# Fitting a nanobody to an IS801/IS1294 transposase domain

The site on this target, a bacterial IS801/IS1294 transposase domain-containing protein, posed a mixed chemical problem. Its loops and strands combined nonpolar side chains with exposed backbone groups, so a binder had to cover a greasy surface while replacing the hydrogen bonds those groups would otherwise make with water.

Target sequence: MTERAAHLVDAVVPRVPVRQWVLTVPHRLRYQMAWNHGLSRAVLGVYTRALGDVYARGARARGIEGGQTGMVTALQRAGGALNTNVHFHTLALDGVFTEEPGGALAFHPAPGPSDAEVATALATIRQRVQRLLVCRGLEPAGEATGPADRLAEESPVLAEIVGAFS

Starting nanobody: QVQLQESGGGLVQPGSSLRLSCAASGFTFSDYHMAWVRQAPGKGPEWVSSIFPKLGFLWYATSVKGRFSISRDNPSKTLYLQMNSLRPEDSAVYYCARLEQVGYTFKKDYRGQGTQVTVSS

This is the structural model for those sequences.
């Protein structure tokens, strides 16, 4: 369970529905990201692309081509005295914008994502972050299951996507 | 009266970067959804990017996502577009626009005179 959209809908400008997404990364990766801003930016890119794809694919399934969402993502580098936590908190406009023939920009709300869609997004993020780590020499290269930009299955601790109370 | 003045365009080679600026006056800048729109010769206007007031939600057209970055500075009433990895197809007049929302529809109610960006191959 990774969504907390209902209580955010009425608090945001523009006046469209929003949804909160949170990614909490595994302990080992948290330390590397705390001291490596380049890695943090790369993981952020993987994460935001995966979320954008959820919205874009969902819109195409409903017959809406070329739709794109808007997001604001905060990277939090907070924790206890000796523990650095790295979380990505995203507020996404819960739907896609399309360009209309008259020059207007129209927003098309999305239905809530299914558990299967969330699981697929998480799997994609895991695979792409693993590939990123291998390409940067931060993981052994022996278990590639896709191209260099793939995040391969990682240690069990990479698997956390934190839900409503993280 | 509302005024929007774009600057920062020019002639560059493919792969170059440019930063466009838009100086705004005549309205409470921090309250408005702002956008960049471009128009190439013989084509209709194309939305490039939008930035919402308050929390700064961002939207990008698929053709520029990952290469362009929109930002705003409310104290100086200035909108920015950082354009990286420029391609010949990015050549256009770039306009800064103010938006108004009616329902789920966003329309340009004012725009500037534009700034020319030319990426020669």
């Amino acid at each position: 369970m990774t969504e907390r959209a209902a209580h955010l809908v009425d608090a945001v400008v523009p006046r469209v529905p929003v949804r909160q997404w949170v990614l909490t990364v595994p302990h080992r990766l948290r330390y590397q990201m705390a001291w490596n801003h380049g890695l943090s930016r790369a993981v952020l890119g993987v994460y935001t692309r995966a979320l954008g794809d959820v919205y874009a694919r969902g819109a195409r399934a409903r017959g809406i081509e070329g739709g794109q969402t808007g997001m604001v993502t905060a990277l939090q580098r907070a924790g206890g005295a000796l523990n650095t936590n790295v979380h990505f908190h995203t507020l996404a406009l819960d739907g896609v914008f399309t360009e209309e023939p008259g020059g207007a920009l129209a927003f098309h709300p999305a239905p809530g994502p299914s558990d299967a869609e969330v699981a697929t997004a998480l799997a994609t993020i895991r695979q792409r972050v693993q590939r990123l780590l291998v390409c940067r020499g931060l993981e052994p290269a022996g278990e590639a299951t896709g191209p260099a930009d793939r995040l391969a299955e990682e240690s069990p601790v990479l698997a956390e996507i934190v839900g409503a109370f993280s | 009266q509302v005024q929007l003045q774009e600057s920062g365009g020019g002639l560059v080679q493919p792969g170059s970067s440019l930063r466009l600026s838009c100086a705004a006056s005549g309205f409470t800048f921090s309250d408005y959804h702002m956008a960049w729109v471009r128009q190439a010769p013989g084509k209709g206007p194309e939305w490039v990017s939008s930035i919402f007031p308050k929390l700064g939600f961002l939207w990008y057209a698929t053709s520029v996502k990952g290469r362009f970055s929109i930002s705003r500075d409310n104290p100086s009433k200035t909108l920015y577009l950082q354009m990286n990895s420029l391609r010949p197809e990015d050549s256009a007049v770039y306009y800064c626009a103010r938006l108004e929302q009616v329902g789920y529809t966003f329309k340009k109610d004012y725009r500037g005179q534009g700034t020319q960006v030319t990426v020669s191959s």

Residues are numbered sequentially along each chain, not by an antibody scheme. All structures and binding outcomes here came from computational prediction rather than measurement. Each variant made one substitution in the template, the best design so far, and was compared with it.

## 1. Tyr104 to Ile

Changing Tyr104 to Ile in the nanobody's CDR3 was predicted to impair binding severely. The tyrosine had lain against target Val16, Pro17, Phe107 and Pro109, with a backbone hydrogen bond to Phe107. With isoleucine, no reliable binding arrangement emerged, suggesting that a shorter, branched hydrocarbon could not replace the ring.

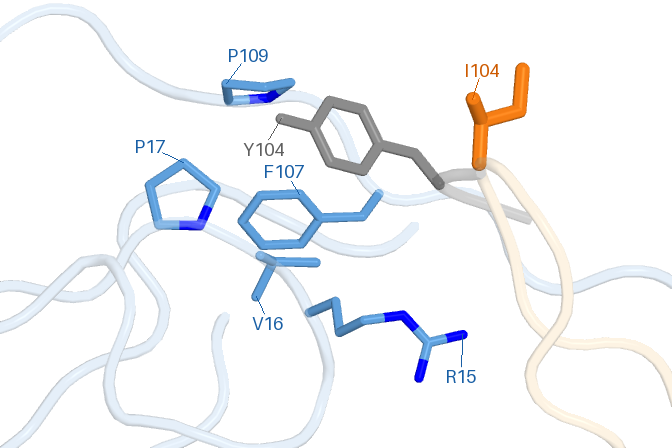
Tyr104 (gray) to Ile (orange), overlaid on the template's pose, with target Val16, Pro17, Phe107 and Pro109 in blue. Only one of the repeated predictions is pictured each time, with dashes for its possible hydrogen bonds; some don't hold up in repeat predictions, and the text doesn't count them.

## 2. Gln101 to Lys

Predicted binding was much weaker after Gln101 to Lys, also in CDR3. Glutamine had rested on target Arg15 and hydrogen-bonded to its backbone, whereas the variant could not be placed with confidence. Losing the amide may have mattered, perhaps compounded by bringing a positive charge near arginine.

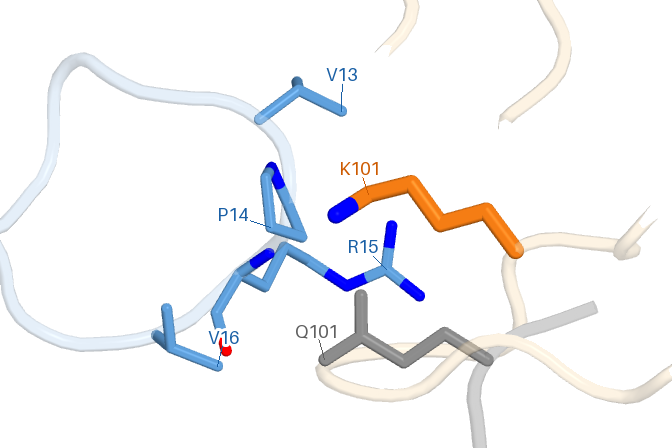
Gln101 to Lys on the template's pose, near target Pro14, Arg15 and Val16.

## 3. Tyr104 to Trp

Tyr104 to Trp was computed to be unfavorable. Tryptophan kept the tyrosine's packing partners and backbone hydrogen bond, but nearby binder Phe106 lost contact with target Pro14. An aromatic ring thus seemed to suit this position, although the larger one may have disturbed its neighbor.

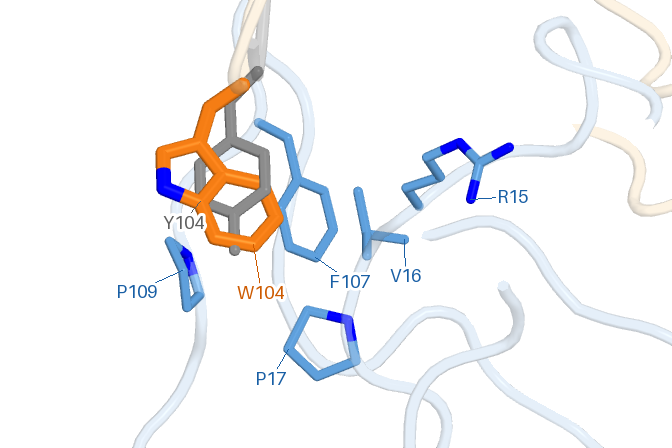
Tyr104 to Trp beside target Val16, Pro17, Phe107 and Pro109.

## 4. Tyr104 to Gly

Tyr104 to Gly was predicted to diminish binding greatly, and no dependable complex remained. Glycine could in principle still form the backbone bond to target Phe107, but it offered no side chain to cover the surrounding nonpolar patch.

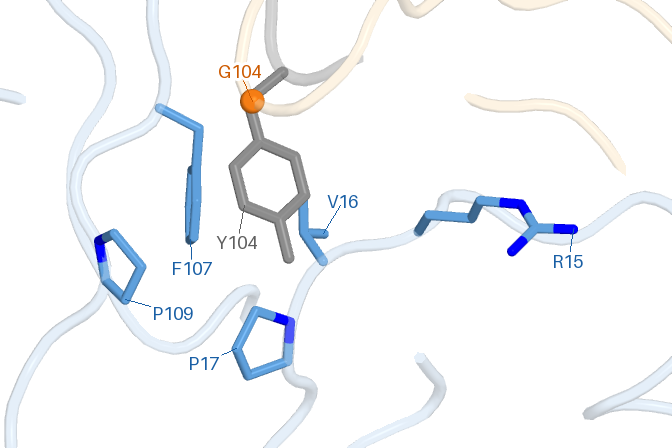
Tyr104 to Gly with target Val16, Pro17, Phe107 and Pro109.

## 5. Phe106 to Tyr

With Phe106 to Tyr in CDR3, predicted binding was weaker. Phenylalanine had nestled among target Pro14, Val16, Phe97 and Leu105. Tyrosine preserved the backbone hydrogen bond to Leu105 but packed only against Phe97. Its hydroxyl, costly to bury without a partner, probably suited this nonpolar environment poorly.

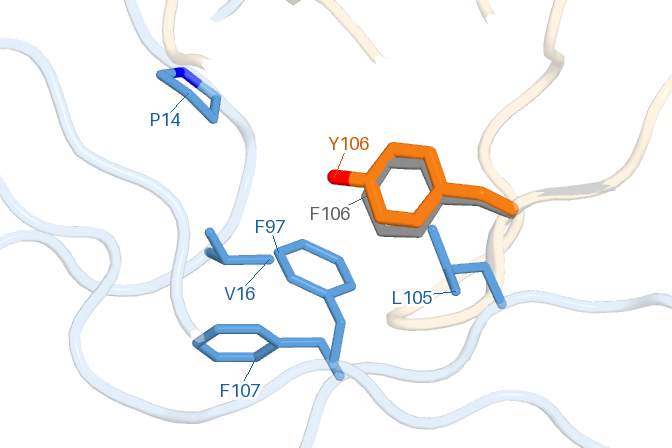
Phe106 to Tyr among target Pro14, Val16, Phe97 and Leu105.

## 6. Phe57 to Ile

In CDR2, Phe57 to Ile was predicted to improve binding. The ring had contacted Met71, Val72, Leu91 and Leu93 on the target's strands. Isoleucine exchanged Leu91 for target Gly70 and kept the rest, while binder Trp59 also reached Gly70. The smaller hydrophobic side chain may have let the loop settle closer. This variant became the template.

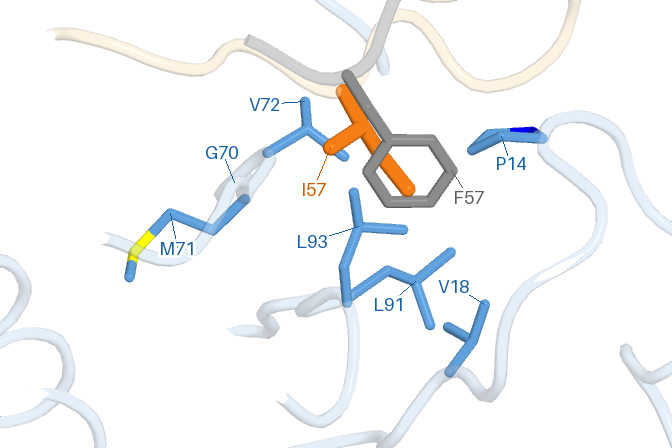
Phe57 to Ile against target Gly70, Met71, Val72, Leu91 and Leu93.

## 7. Tyr104 to Glu

Tyr104 to Glu was computed to be highly unfavorable, leaving the nanobody's placement uncertain. A carboxylate is expensive to remove from water, and the target's valine, proline and phenylalanine side chains that had met the ring presumably offered it no compensation.

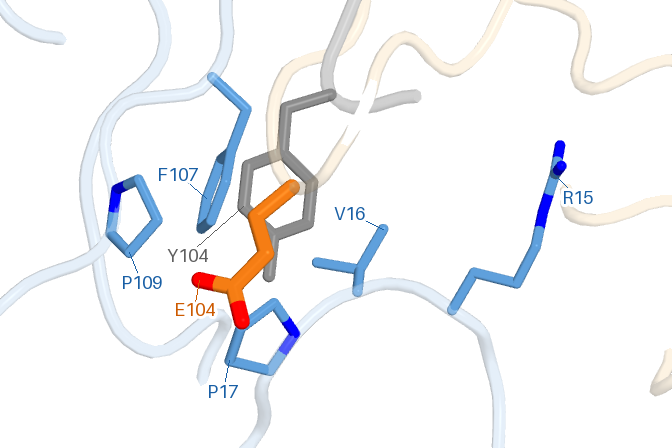
Tyr104 to Glu near target Val16, Pro17, Phe107 and Pro109.

## 8. Phe106 to His

Substituting Phe106 to His made predicted binding far weaker. The fit around target Phe97 and Leu105 gave way to a complex too uncertain to interpret. Histidine is aromatic but polar, so this result, like the tyrosine variant, pointed to a preference for a wholly nonpolar ring.

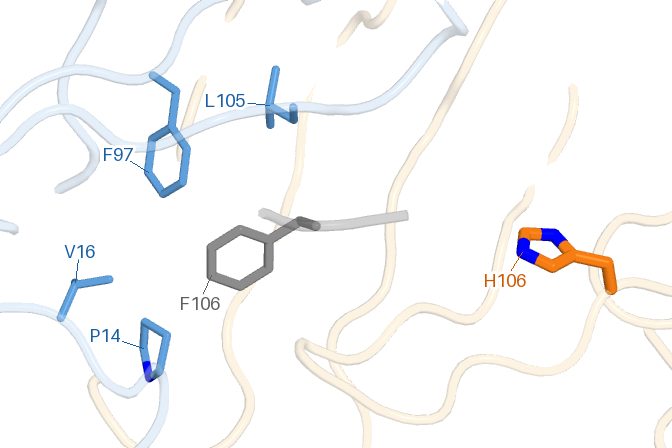
Phe106 to His on the template's pose, with target Pro14, Val16, Phe97 and Leu105.

## 9. Leu55 to Gly

The CDR2 substitution Leu55 to Gly was predicted to impair binding sharply. Leucine had bridged target Val12, in a loop, and Leu91, in a strand. Without it, no convincing pose was found, plausibly because glycine both removed hydrophobic contact and loosened the binder's loop.

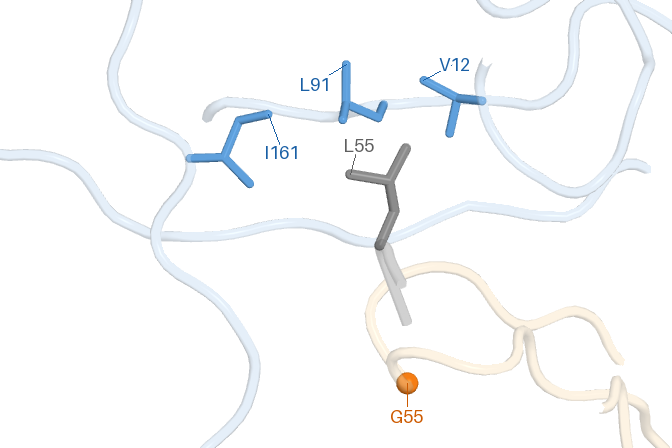
Leu55 to Gly on the template's pose, near target Val12, Leu91 and Ile161.

## 10. Val102 to Thr

Predicted binding was stronger with Val102 to Thr in CDR3. Neither residue touched the target consistently, so the contacts did not explain the gain. Threonine resembles valine in shape, and its hydroxyl may have been better suited to water or to the loop itself. Thr102 joined Ile57 in the template.

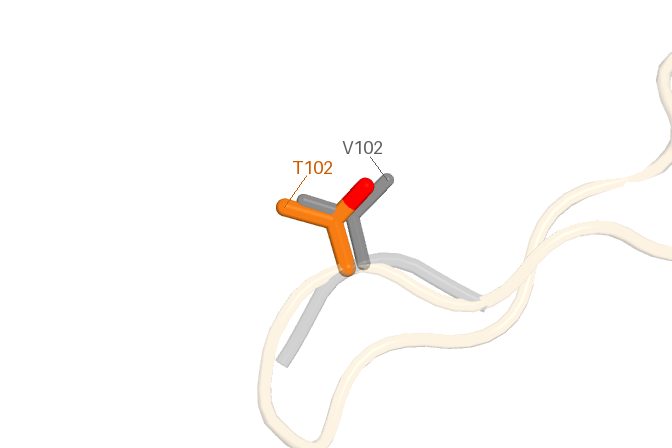
Val102 to Thr, with no target residue close enough to be drawn.

## 11. Lys108 to Val

Lys108 to Val, further along CDR3, was predicted to diminish binding. Lysine had only grazed target Gly103 in this template, and valine made no lasting contact. So small a difference explained little, though a long, polar side chain may have suited the edge of the interface better.

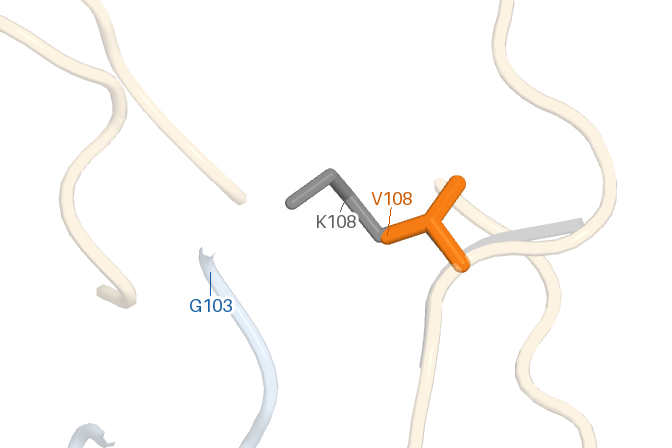
Lys108 to Val near target Gly103.

## 12. Lys54 to Ser

In CDR2, Lys54 to Ser was computed to be strongly unfavorable. Both residues contacted target Val12, and the differences appeared elsewhere. Binder Trp47 lost its hydrogen bond to the backbone of target Gly103 and its packing with Ala104. Binder Trp59 lost its hydrogen bond to the backbone of target Gln68. New contacts, from binder Trp59 to target Leu93 and from the backbone of binder Tyr60 to target Gln68, apparently did not compensate. The pattern suggested a wider shift of the interface.

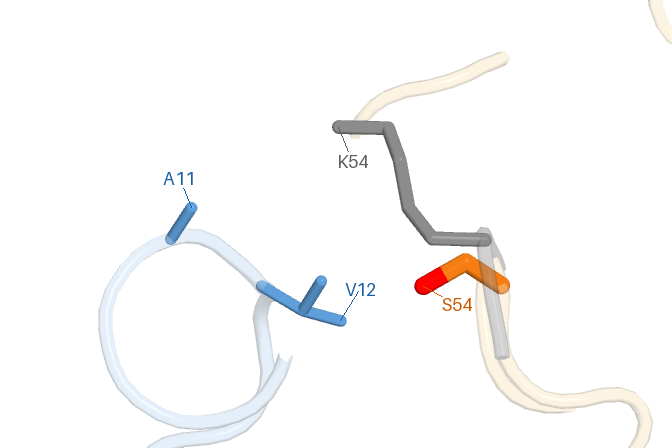
Lys54 to Ser beside target Ala11 and Val12.

## 13. Gln101 to Val

Gln101 to Val left predicted binding much weaker, with no well-defined pose. Valine's side chain could not reproduce glutamine's hydrogen bond to the backbone of target Arg15. Since lysine had also fared badly, the loss of the neutral amide was a likelier common cause than charge alone.

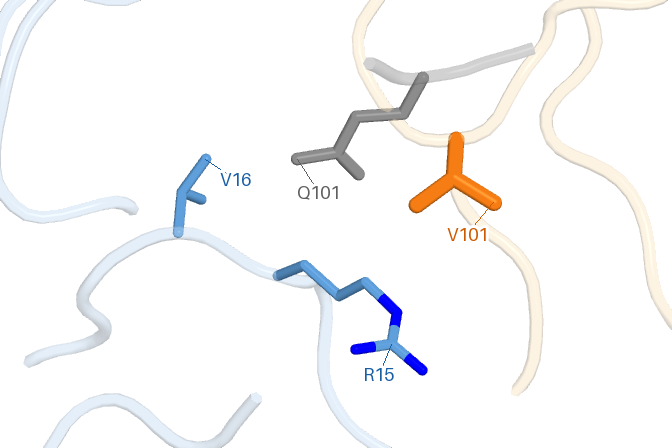
Gln101 to Val on the template's pose, with target Arg15 and Val16.

## 14. Gly56 to Arg

Changing Gly56 to Arg in CDR2 was predicted to impair binding. Both residues merely brushed target Val72, so the contacts gave no clear reason. Glycine may have allowed a backbone turn that arginine adopted less readily.

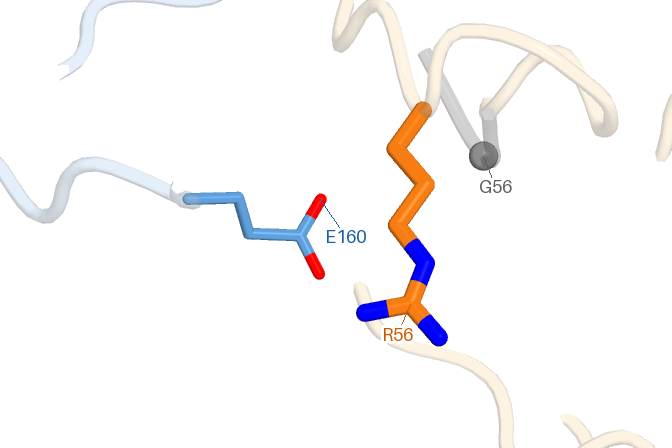
Gly56 to Arg with target Glu160.

## 15. Tyr104 to Gly

Tried again in the template carrying Ile57 and Thr102, Tyr104 to Gly was computed to be very unfavorable. Once more the nanobody had no reliable placement. The gains elsewhere seemingly could not offset losing the ring that had covered target Pro17, Phe107 and their neighbors.

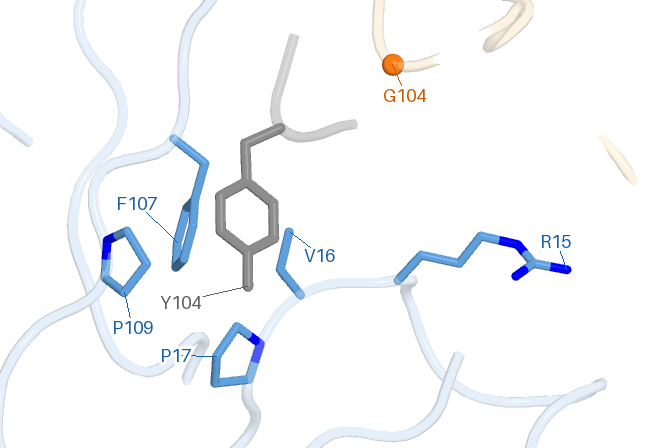
Tyr104 to Gly on the template's pose, near target Val16, Pro17, Phe107 and Pro109.

## 16. Pro53 to Gly

Pro53 to Gly in CDR2 was predicted to boost binding. Proline had lightly touched target Val12, and glycine lay in similarly faint contact with Ala11 and Val12. The larger change was at binder Lys54, which gained backbone-to-backbone hydrogen bonds with both and moved its packing from Val12 to Ala11. Binder Trp47 and Trp59 gave up packing on target Gly103 and Gly70, respectively. Removing proline's rigid ring probably freed the loop to pair with the target's backbone. The substitution was kept.

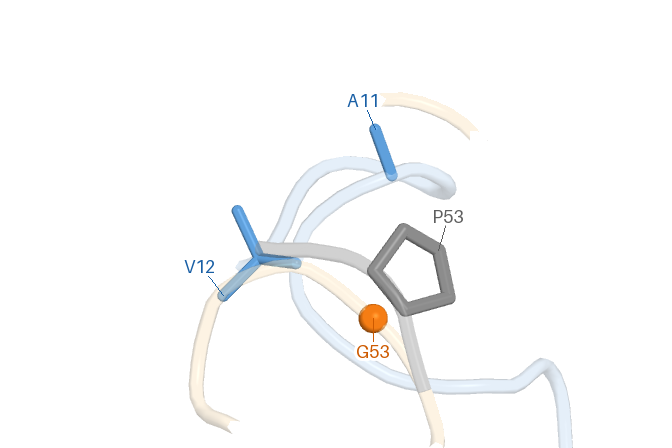
Pro53 to Gly beside target Ala11 and Val12.

## The resulting design and the target's preferences

The best design combined Pro53 to Gly, Phe57 to Ile and Val102 to Thr. Its interface was modelled with confidence, and its predicted binding was far stronger than that of the starting nanobody.

Final sequence: QVQLQESGGGLVQPGSSLRLSCAASGFTFSDYHMAWVRQAPGKGPEWVSSIFGKLGILWYATSVKGRFSISRDNPSKTLYLQMNSLRPEDSAVYYCARLEQTGYTFKKDYRGQGTQVTVSS

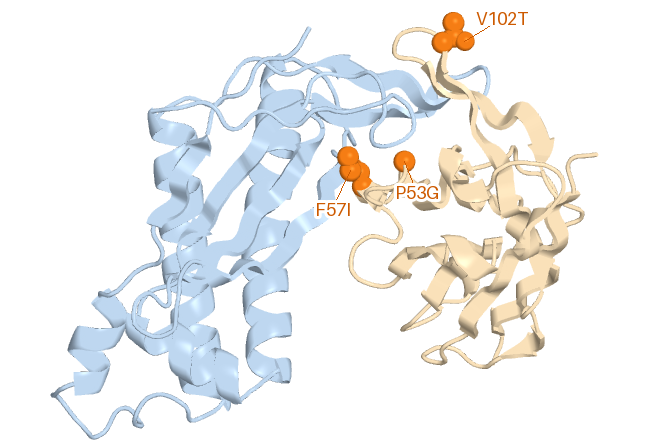
The final complex, with the target pale blue, the binder pale orange and the side chains that differ from the start as orange spheres.

In CDR3, the predictions favored tyrosine at binder position 104 over the target's proline-rich patch, nonpolar phenylalanine at 106, and glutamine at 101 to hydrogen-bond to the backbone of target Arg15. Threonine at binder position 102 and lysine at 108 were each preferred to valine, for less evident reasons.

In CDR2, they favored aliphatic side chains, leucine at 55 and isoleucine at 57, along with glycine at 53 and 56 and lysine at 54. In the final model, this loop paired its backbone with target Ala11, Val12 and Met71. Binder Trp47, Phe52 and Trp59 supplied further packing, and Thr62 and Lys65 hydrogen-bonded to target Gln68, but these positions were never varied.

The predictions argued against nonaromatic or bulkier residues at binder position 104, polar rings at 106, loss of the amide at 101, arginine at 56, and truncation at 54 or 55. Overall, they favored well-sized nonpolar side chains on loops able to hydrogen-bond to the target's backbone.